Target, the serine/threonine-protein kinase RsbW from the Terrabacteria group: MSGSAVSEHRLDFASPPDDVSAVHDFLAGVWGTEPTVGPEDRMAFELALIELASNVVEHAGGGARVACSLDLAVTGDGLEARLTDDGRPTSVDPSAAALPDASAESGRGLALVGMVVDELRYERDGDRNRWTVRRGRAADGAAH

Starting nanobody: EVQLVESGGGLVQAGGSLRLSCVASGIEIRYTRMAWYRQPPGNERDWVATIGIIDITYADSVKGRFTVSRDNAKNTLYLQMNSLEPEDTATYYCWDRFDKIWGQGTLVTVSS

Backbone model:
């Protein structure tokens, strides 16, 4: 289990009118209050969340408004986040045995996320998509 | 609570093969980056292989001889070891990086 949260942060946004810049601004705020998160971990987690948010903005909405929430926890074990949206189900499942067509834009973004996180989960729960990502701190002992 | 239990170790002649298992509970390995490490007698643990969400990587010393895989239905991680050499003698561990959980290890002895 993750250790006790050092801090918890939440962003609610909707596309339209928001875009991924809302996530950029949110993370800048989080990093400002969490100096113990090192630059490698910031970069990796920011990449992961921006790619997931981009997928939501571009694909889950289908031309209609999509409401999203992003919960981020900084813990002793590392970084954990959940992105929940009310858009259409994704056609890409990162837990599948083989990557989707590598030329597909959304499949490439999820591949990048998978390379930088320790856990990447997608669930469809009723009418909502739920993405969960976790990354351990790079500064911890046994690295790999 | 995350627990990892390795098995499948034993004594094997050089050139032989073994398959190790790591049964996980408290996590779903299909979504989790997992790794194999080994600790030769009297030495530190060395990285062997990582099975990530989308990629698999191996230490140079085992590349082409060892293969890591998952059985998601059994929540079990495998290490298939072929063309074993005496230098592969070690206690082998599976590793959950995020939760910082090791299994108890399983001993592999390769005789010349």
């Amino acid at each position: 289990m993750s250790g006790s949260a050092v801090s918890e942060h939440r962003l609610d946004f909707a596309s339209p009118p928001d875009d991924v810049s809302a996530v950029h601004d949110f993370l800048a705020g989080v990093w400002g209050t969490e100096p113990t998160v090192g630059p490698e971990d910031r970069m990796a987690f920011e990449l992961a969340l921006i790619e997931l948010a981009s997928n939501v903005v571009e694909h889950a909405g289908g031309g209609a408004r999509v409401a999203c929430s992003l919960d981020l926890a900084v813990t002793g074990d590392g970084l954990e986040a959940r992105l929940t949206d009310d858009g259409r189900p994704t056609s890409v499942d990162p837990s599948a045995a083989a990557l989707p067509d590598a030329s597909a834009e959304s499949g490439r973004g999820l591949a990048l996320v998978g390379m930088v996180v320790d856990e990447l989960r997608y669930e469809r729960d009723g009418d909502r998509n739920r993405w969960t990502v976790r990354r351990g701190r790079a500064a911890d002992g046994a690295a790999h | 609570e995350v627990q990892l239990v390795e098995s499948g170790g034993g004594l094997v002649q050089a050139g032989g093969s073994l398959r190790l298992s790591c049964v996980a509970s408290g996590i779903e390995i299909r979504y989790t980056r997992m790794a194999w490490y080994r600790q030769p007698p009297g030495n530190e643990r060395d990285w062997v292989a990582t099975i990530g969400i989308i990629d698999i990587t191996y230490a140079d010393s085992v590349k082409g001889r060892f293969t890591v895989s998952r059985d998601n239905a059994k929540n079990t991680l495998y290490l298939q070891m072929n063309s074993l050499e005496p230098e592969d003698t070690a206690t082998y561990y599976c590793w959950d990086r995020f939760d910082k959980i090791w299994g108890q290890g399983t001993l592999v002895t390769v005789s010349s």

The site combines a helical patch (Ala111, Gly114, Met115), strands carrying Asp118 to Arg121 and Arg134 to Gly136, a loop at Ser95, and the tail ending in His144. The nanobody's CDR1 pairs its backbone with target Asp118 and Leu120, CDR2 leans on the helix, and CDR3 meets Asp118, Arg134 and Asp140. Both chains are numbered sequentially, not by an antibody scheme. All structures are computed, and each verdict on binding is a prediction from a modelled interface score rather than a measurement. Mutations are always in the binder, and each mutant is compared with the working design, initially the starting nanobody.

The first mutant changes isoleucine 53 to lysine. This CDR2 residue rests against target Gly114, Val117, Glu119 and Leu120. The mutation is predicted to weaken binding greatly, and no reliable pose emerges. A long, charged side chain probably fits poorly in this largely nonpolar niche between helix and strand.

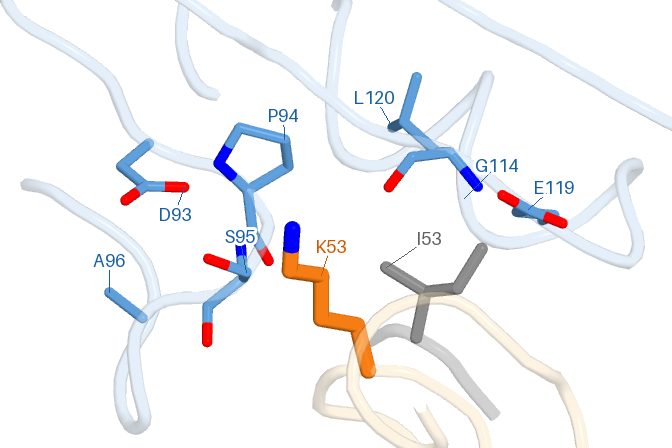
Isoleucine 53 to lysine, laid onto the earlier pose near target Gly114, Glu119 and Leu120, with the old side chain gray, the new one orange and target residues blue. Each close-up shows one of several predicted models, with close polar atoms joined by dashes; the text follows the consensus of the predictions, so the two can differ.

In CDR3, the mutation arginine 97 to valine replaces a residue that lies against target Asp118 and forms a salt bridge with it. The mutant is far inferior by the score and cannot be placed with confidence. Valine offers neither reach nor charge, so the missing ion pair is a likely cause.

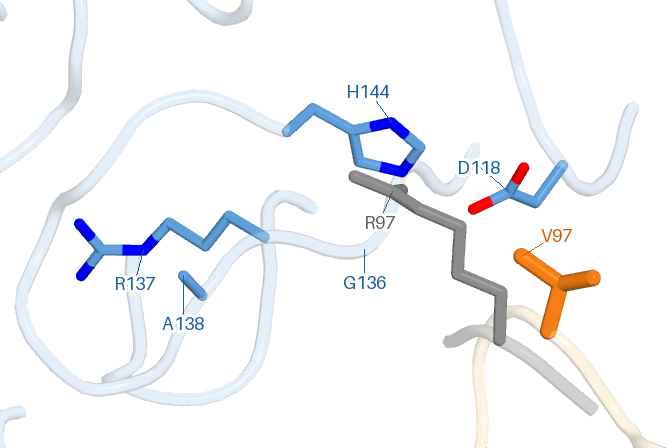
Arginine 97 to valine, with target Asp118 and His144.

Arginine 30 to tryptophan alters a CDR1 residue whose only partner is target Ser95. The change is predicted to be damaging, and the docking becomes uncertain. A bulky, rigid ring may be hard to accommodate beside this loop.

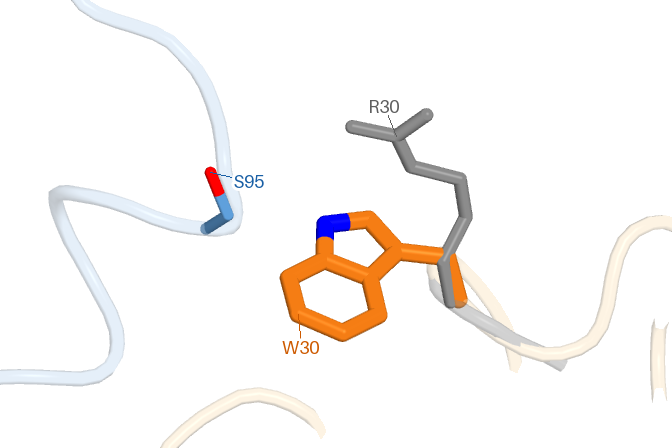
Arginine 30 to tryptophan, with target Ser95.

Phenylalanine 98 to proline removes a CDR3 ring that covers target Asp118, Arg134, Arg135 and Gly136. The mutation is predicted to be tolerated, with no real gain, and is not kept. Pro98 still touches Asp118 and has a backbone hydrogen bond with Arg134. Elsewhere, binder Arg30 pairs with Asp93 and binder Thr50 bonds to the His144 backbone, while binder Tyr31 leaves Ser95. The ring seems dispensable despite its broad contact.

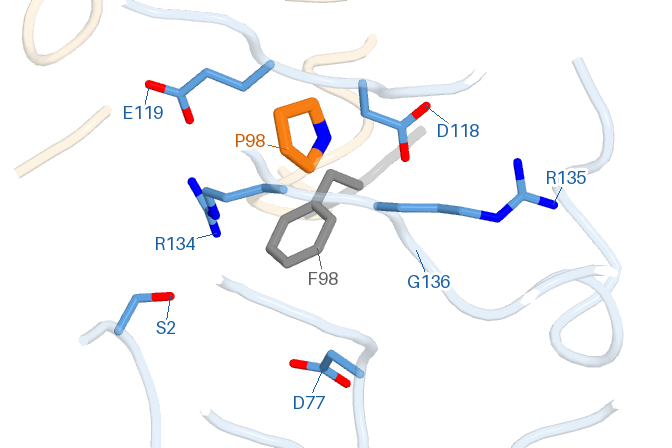
Phenylalanine 98 to proline, with target Asp118, Arg134 and Gly136.

Aspartate 99 to threonine affects the neighbouring residue, which only grazes target Arg134. The modelled interface improves, and this mutant becomes the working design. Thr99 merely brushes target Asp77. Binder Lys100 trades its packing on Asp140 for contact with Ala139 and a hydrogen bond to the Arg137 backbone, while binder Arg97 nears the like-charged Arg135. Since threonine touches so little, the benefit may come from removing a negative charge near the target's Asp77 and Glu119.

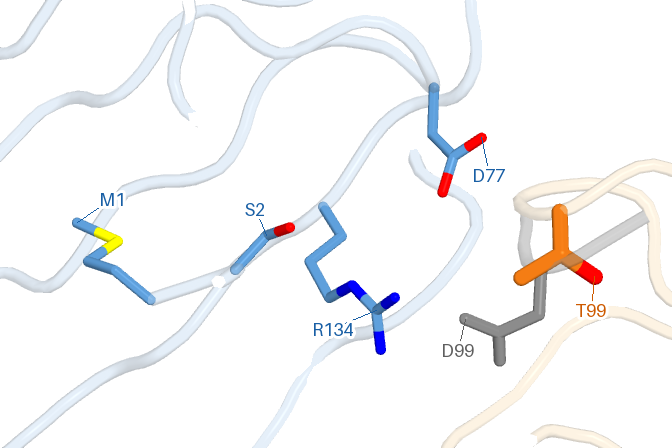
Aspartate 99 to threonine, with target Asp77 and Arg134.

The next mutant carries threonine 50 to asparagine, at a CDR2 position in faint contact with target His144. It is predicted to destabilize the complex severely and yields no dependable pose. So light a contact does not explain the loss; threonine may help support the nanobody's own strand.

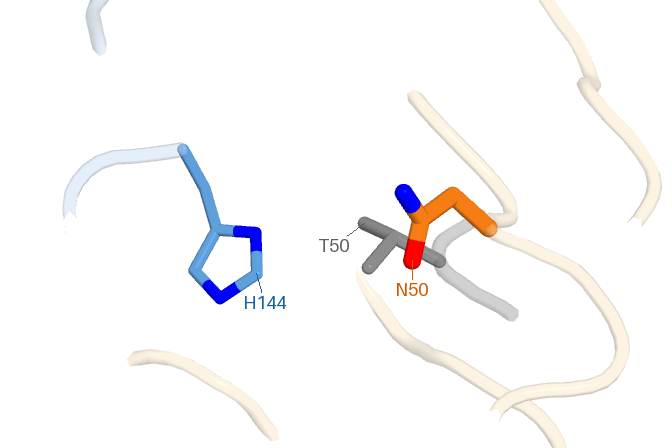
Threonine 50 to asparagine, with target His144.

Threonine 50 to aspartate changes the same residue beside target His144. The modelled interface deteriorates sharply, again without a credible pose. Because neutral asparagine fares similarly, shape or backbone preference is a likelier cause than charge alone.

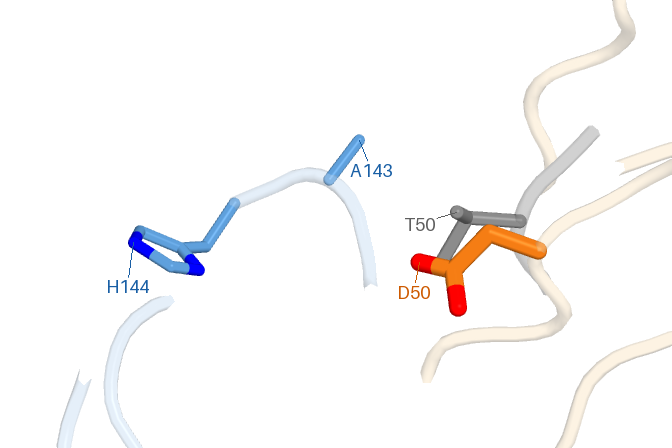
Threonine 50 to aspartate, with target Ala143 and His144.

Phenylalanine 98 to arginine replaces a ring that, in the working design, lies against target Asp77, Glu80, Arg134, Arg135 and Gly136. Binding is predicted to be much weaker, and the arrangement of the complex is unresolved. Acidic partners are available, but a long cation may be crowded or repelled by the two target arginines.

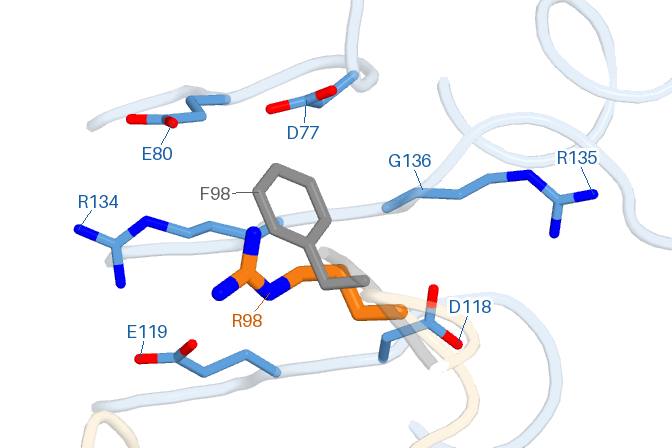
Phenylalanine 98 to arginine, with target Asp77, Glu80, Arg134 and Arg135.

A double mutant combines tyrosine 31 to isoleucine with arginine 97 to leucine. Tyr31 contacts target Ser95, Glu119, Leu120 and Arg121 and shares a backbone hydrogen bond with Leu120, while Arg97 pairs with Asp118 and bonds to the Gly136 backbone. The mutant is inferior by the score. It docks differently, with Ile31 on target Val20, Ser21 and His24, and Leu97 on Ser54, Val57 and Glu58. Neither mutation can be blamed alone, although the move fits the idea that Arg97 anchors the original pose.

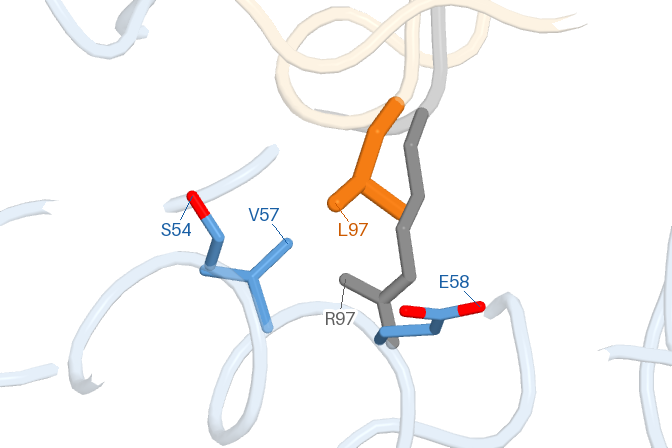
Arginine 97 to leucine, with the old binder laid onto the new pose beside target Ser54, Val57 and Glu58.

Arginine 30 to methionine returns to the residue resting on target Ser95. The mutant is about equal by the score, and the working design stands. Met30 makes the same contact, suggesting that a flexible chain suffices without the charge.

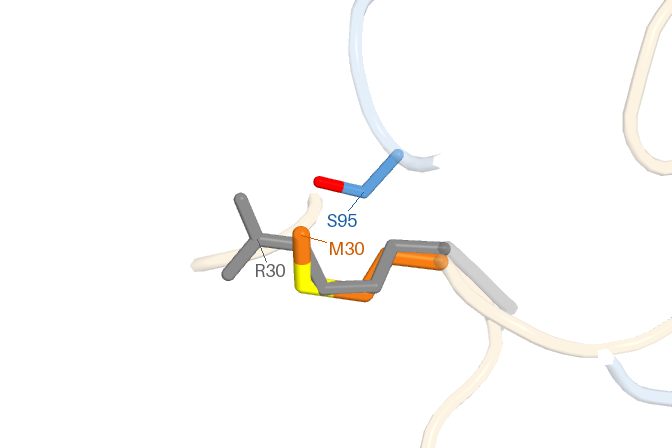
Arginine 30 to methionine, with target Ser95.

Threonine 50 to serine is paired with isoleucine 54 to tryptophan. Thr50 skims target His144, and Ile54 sits on Leu99, Ala111, Gly114 and Met115. Together the mutations are predicted to weaken binding. Ser50 bonds to the His144 backbone, while Trp54 spreads onto Pro94, Ala98 and Pro100 but leaves Met115. Binder Arg33 loses its Asp118 salt bridge and its bond to the Val117 backbone, and binder Arg97 loses its bond to Gly136. The larger ring may lever the binder away from these partners, but the two effects are not separated.

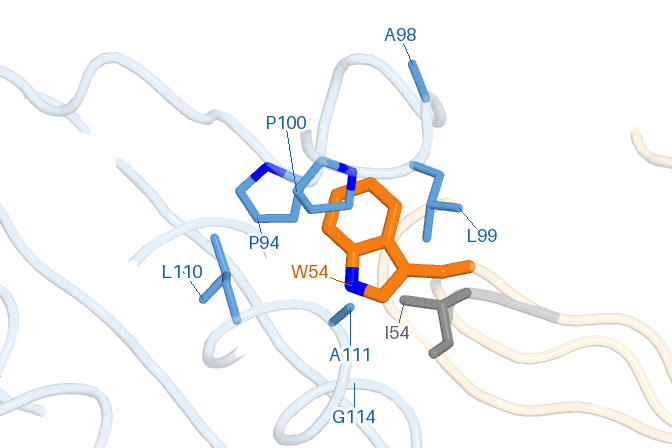
Isoleucine 54 to tryptophan, with target Pro94, Leu99, Pro100 and Ala111.

Threonine 32 to asparagine changes a CDR1 residue that lightly touches target Asp118 and Glu119. This is predicted to be highly damaging, with no trustworthy pose. The contacts say little about why, though a beta-branched threonine may keep this segment extended for pairing with the target strand.

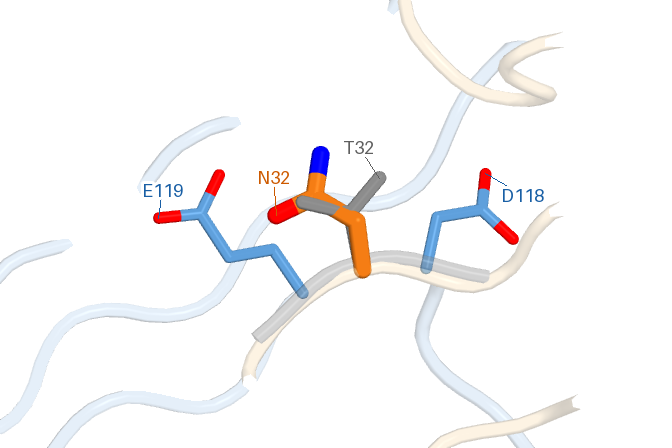
Threonine 32 to asparagine, with target Asp118 and Glu119.

Isoleucine 53 to threonine shortens the side chain lodged against target Gly114, Glu119 and Leu120. The mutant is far inferior by the score, and its placement is uncertain. Threonine keeps the branching but is smaller and polar; taken with the lysine result, this suggests a need for nonpolar bulk.

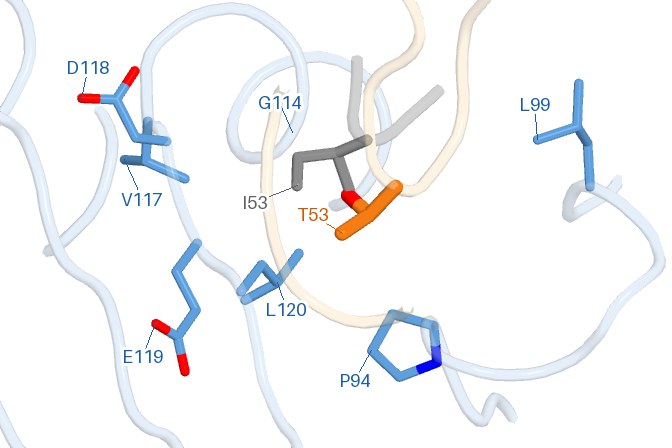
Isoleucine 53 to threonine, with target Gly114, Val117, Glu119 and Leu120.

Arginine 30 to asparagine again varies the contact with target Ser95. Predicted binding is essentially unchanged, and the mutation is not adopted. Asn30 hydrogen-bonds to Ser95, which apparently serves about as well as packing against it.

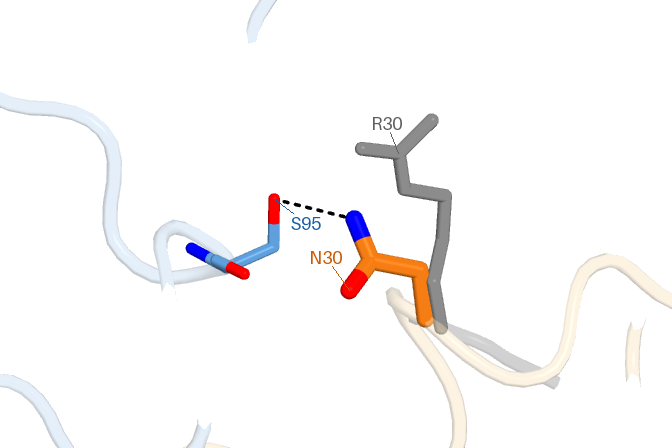
Arginine 30 to asparagine, with target Ser95.

Threonine 99 to arginine lengthens a residue that has only marginal contact with target Asp77. The mutation is predicted to strengthen binding and enters the working design. Arg99 forms a salt bridge with Glu119, which probably outweighs its closeness to the positive Arg134. Binder Lys100 shifts its hydrogen bond from the backbone of Arg137 to that of Asp77, and binder Arg97 loses both its Gly136 bond and its proximity to Arg135.

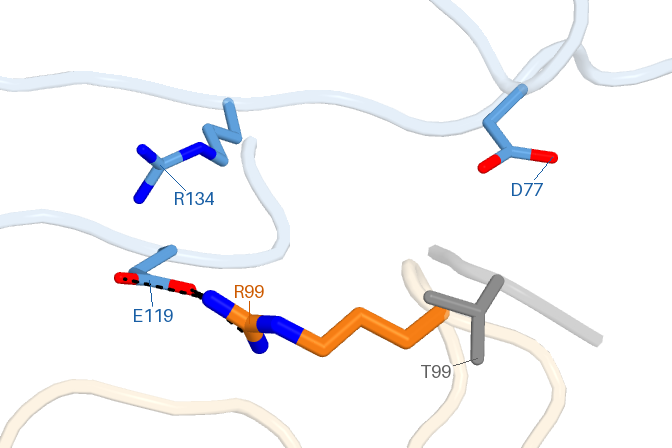
Threonine 99 to arginine, with target Asp77, Glu119 and Arg134.

Another double mutant joins alanine 35 to serine with phenylalanine 98 to alanine. Ala35 has no steady partner, whereas Phe98 spans target Asp77, Gly78, Glu80, Asp118 and Arg134 to Gly136. The pair is predicted to be advantageous, and both mutations are carried forward. Ser35 bonds to the His144 backbone, and Ala98 touches only Arg134. Binder Arg33 also bonds to the His144 backbone, binder Tyr37 meets Ala142, and binder Thr32 bonds to Glu119, while the Arg33 salt bridge to Asp118 and the Lys100 bond to Asp77 disappear. A better hold on the target's tail may explain the gain, though neither mutation is tested alone.

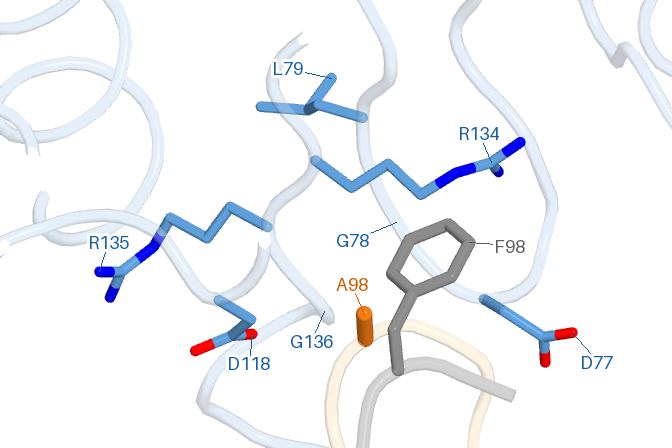
Phenylalanine 98 to alanine, with target Asp77, Asp118, Arg134 and Gly136.

Arginine 99 to aspartate reverses the charge of the residue that pairs with target Glu119 and lies against Arg134. It is predicted to destabilize the complex greatly. Asp99 does form a salt bridge with Arg134, but binder Thr32 loses its bond to Glu119, binder Thr50 its bond to His144, and binder Ile53 its contact with Asp118. Binder Arg97 also nears Arg135 again. Acidic Glu119 appears to govern this position more than basic Arg134 does.

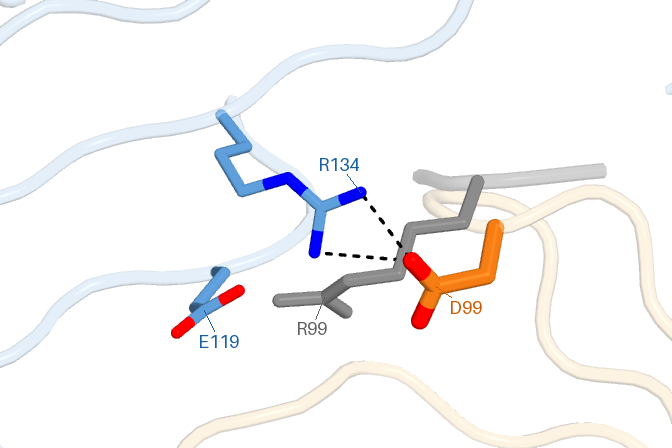
Arginine 99 to aspartate, with target Glu119 and Arg134.

The best design carries alanine 35 to serine, phenylalanine 98 to alanine and aspartate 99 to arginine. It is far superior to the start by the score, and its interface is modelled with confidence.

Final nanobody: EVQLVESGGGLVQAGGSLRLSCVASGIEIRYTRMSWYRQPPGNERDWVATIGIIDITYADSVKGRFTVSRDNAKNTLYLQMNSLEPEDTATYYCWDRARKIWGQGTLVTVSS

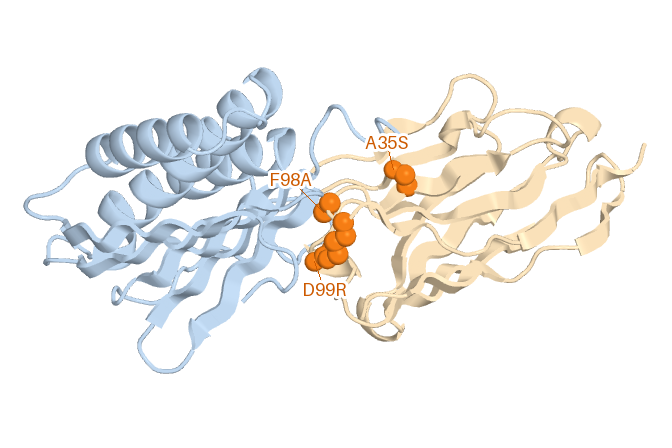
The final complex, with the target pale blue, the binder pale orange and the side chains that differ from the start as orange spheres.

The predictions favor a binder that pairs CDR1 with the target strand, keeping Tyr31, Thr32 and Arg33, and answers that strand's charges: Arg97 for Asp118, Arg99 for Glu119 and, though never varied, Glu28 for Arg121. They favor nonpolar Ile53 between helix and strand, and keeping Ile54 on the helix. In the best model, the target's tail is held by binder Ser35, Tyr37, Trp47, Thr50, Trp95, Lys100 and Trp102, which supply aromatic packing and hydrogen bonds to its backbone. Position 98 can be small, and position 30 accepts arginine, methionine or asparagine. The models argue against lysine or threonine at 53, aliphatic replacements for Arg97, aspartate at 99, arginine at 98, tryptophan at 30, asparagine at 32, and asparagine or aspartate at 50, even where the original residue makes little contact.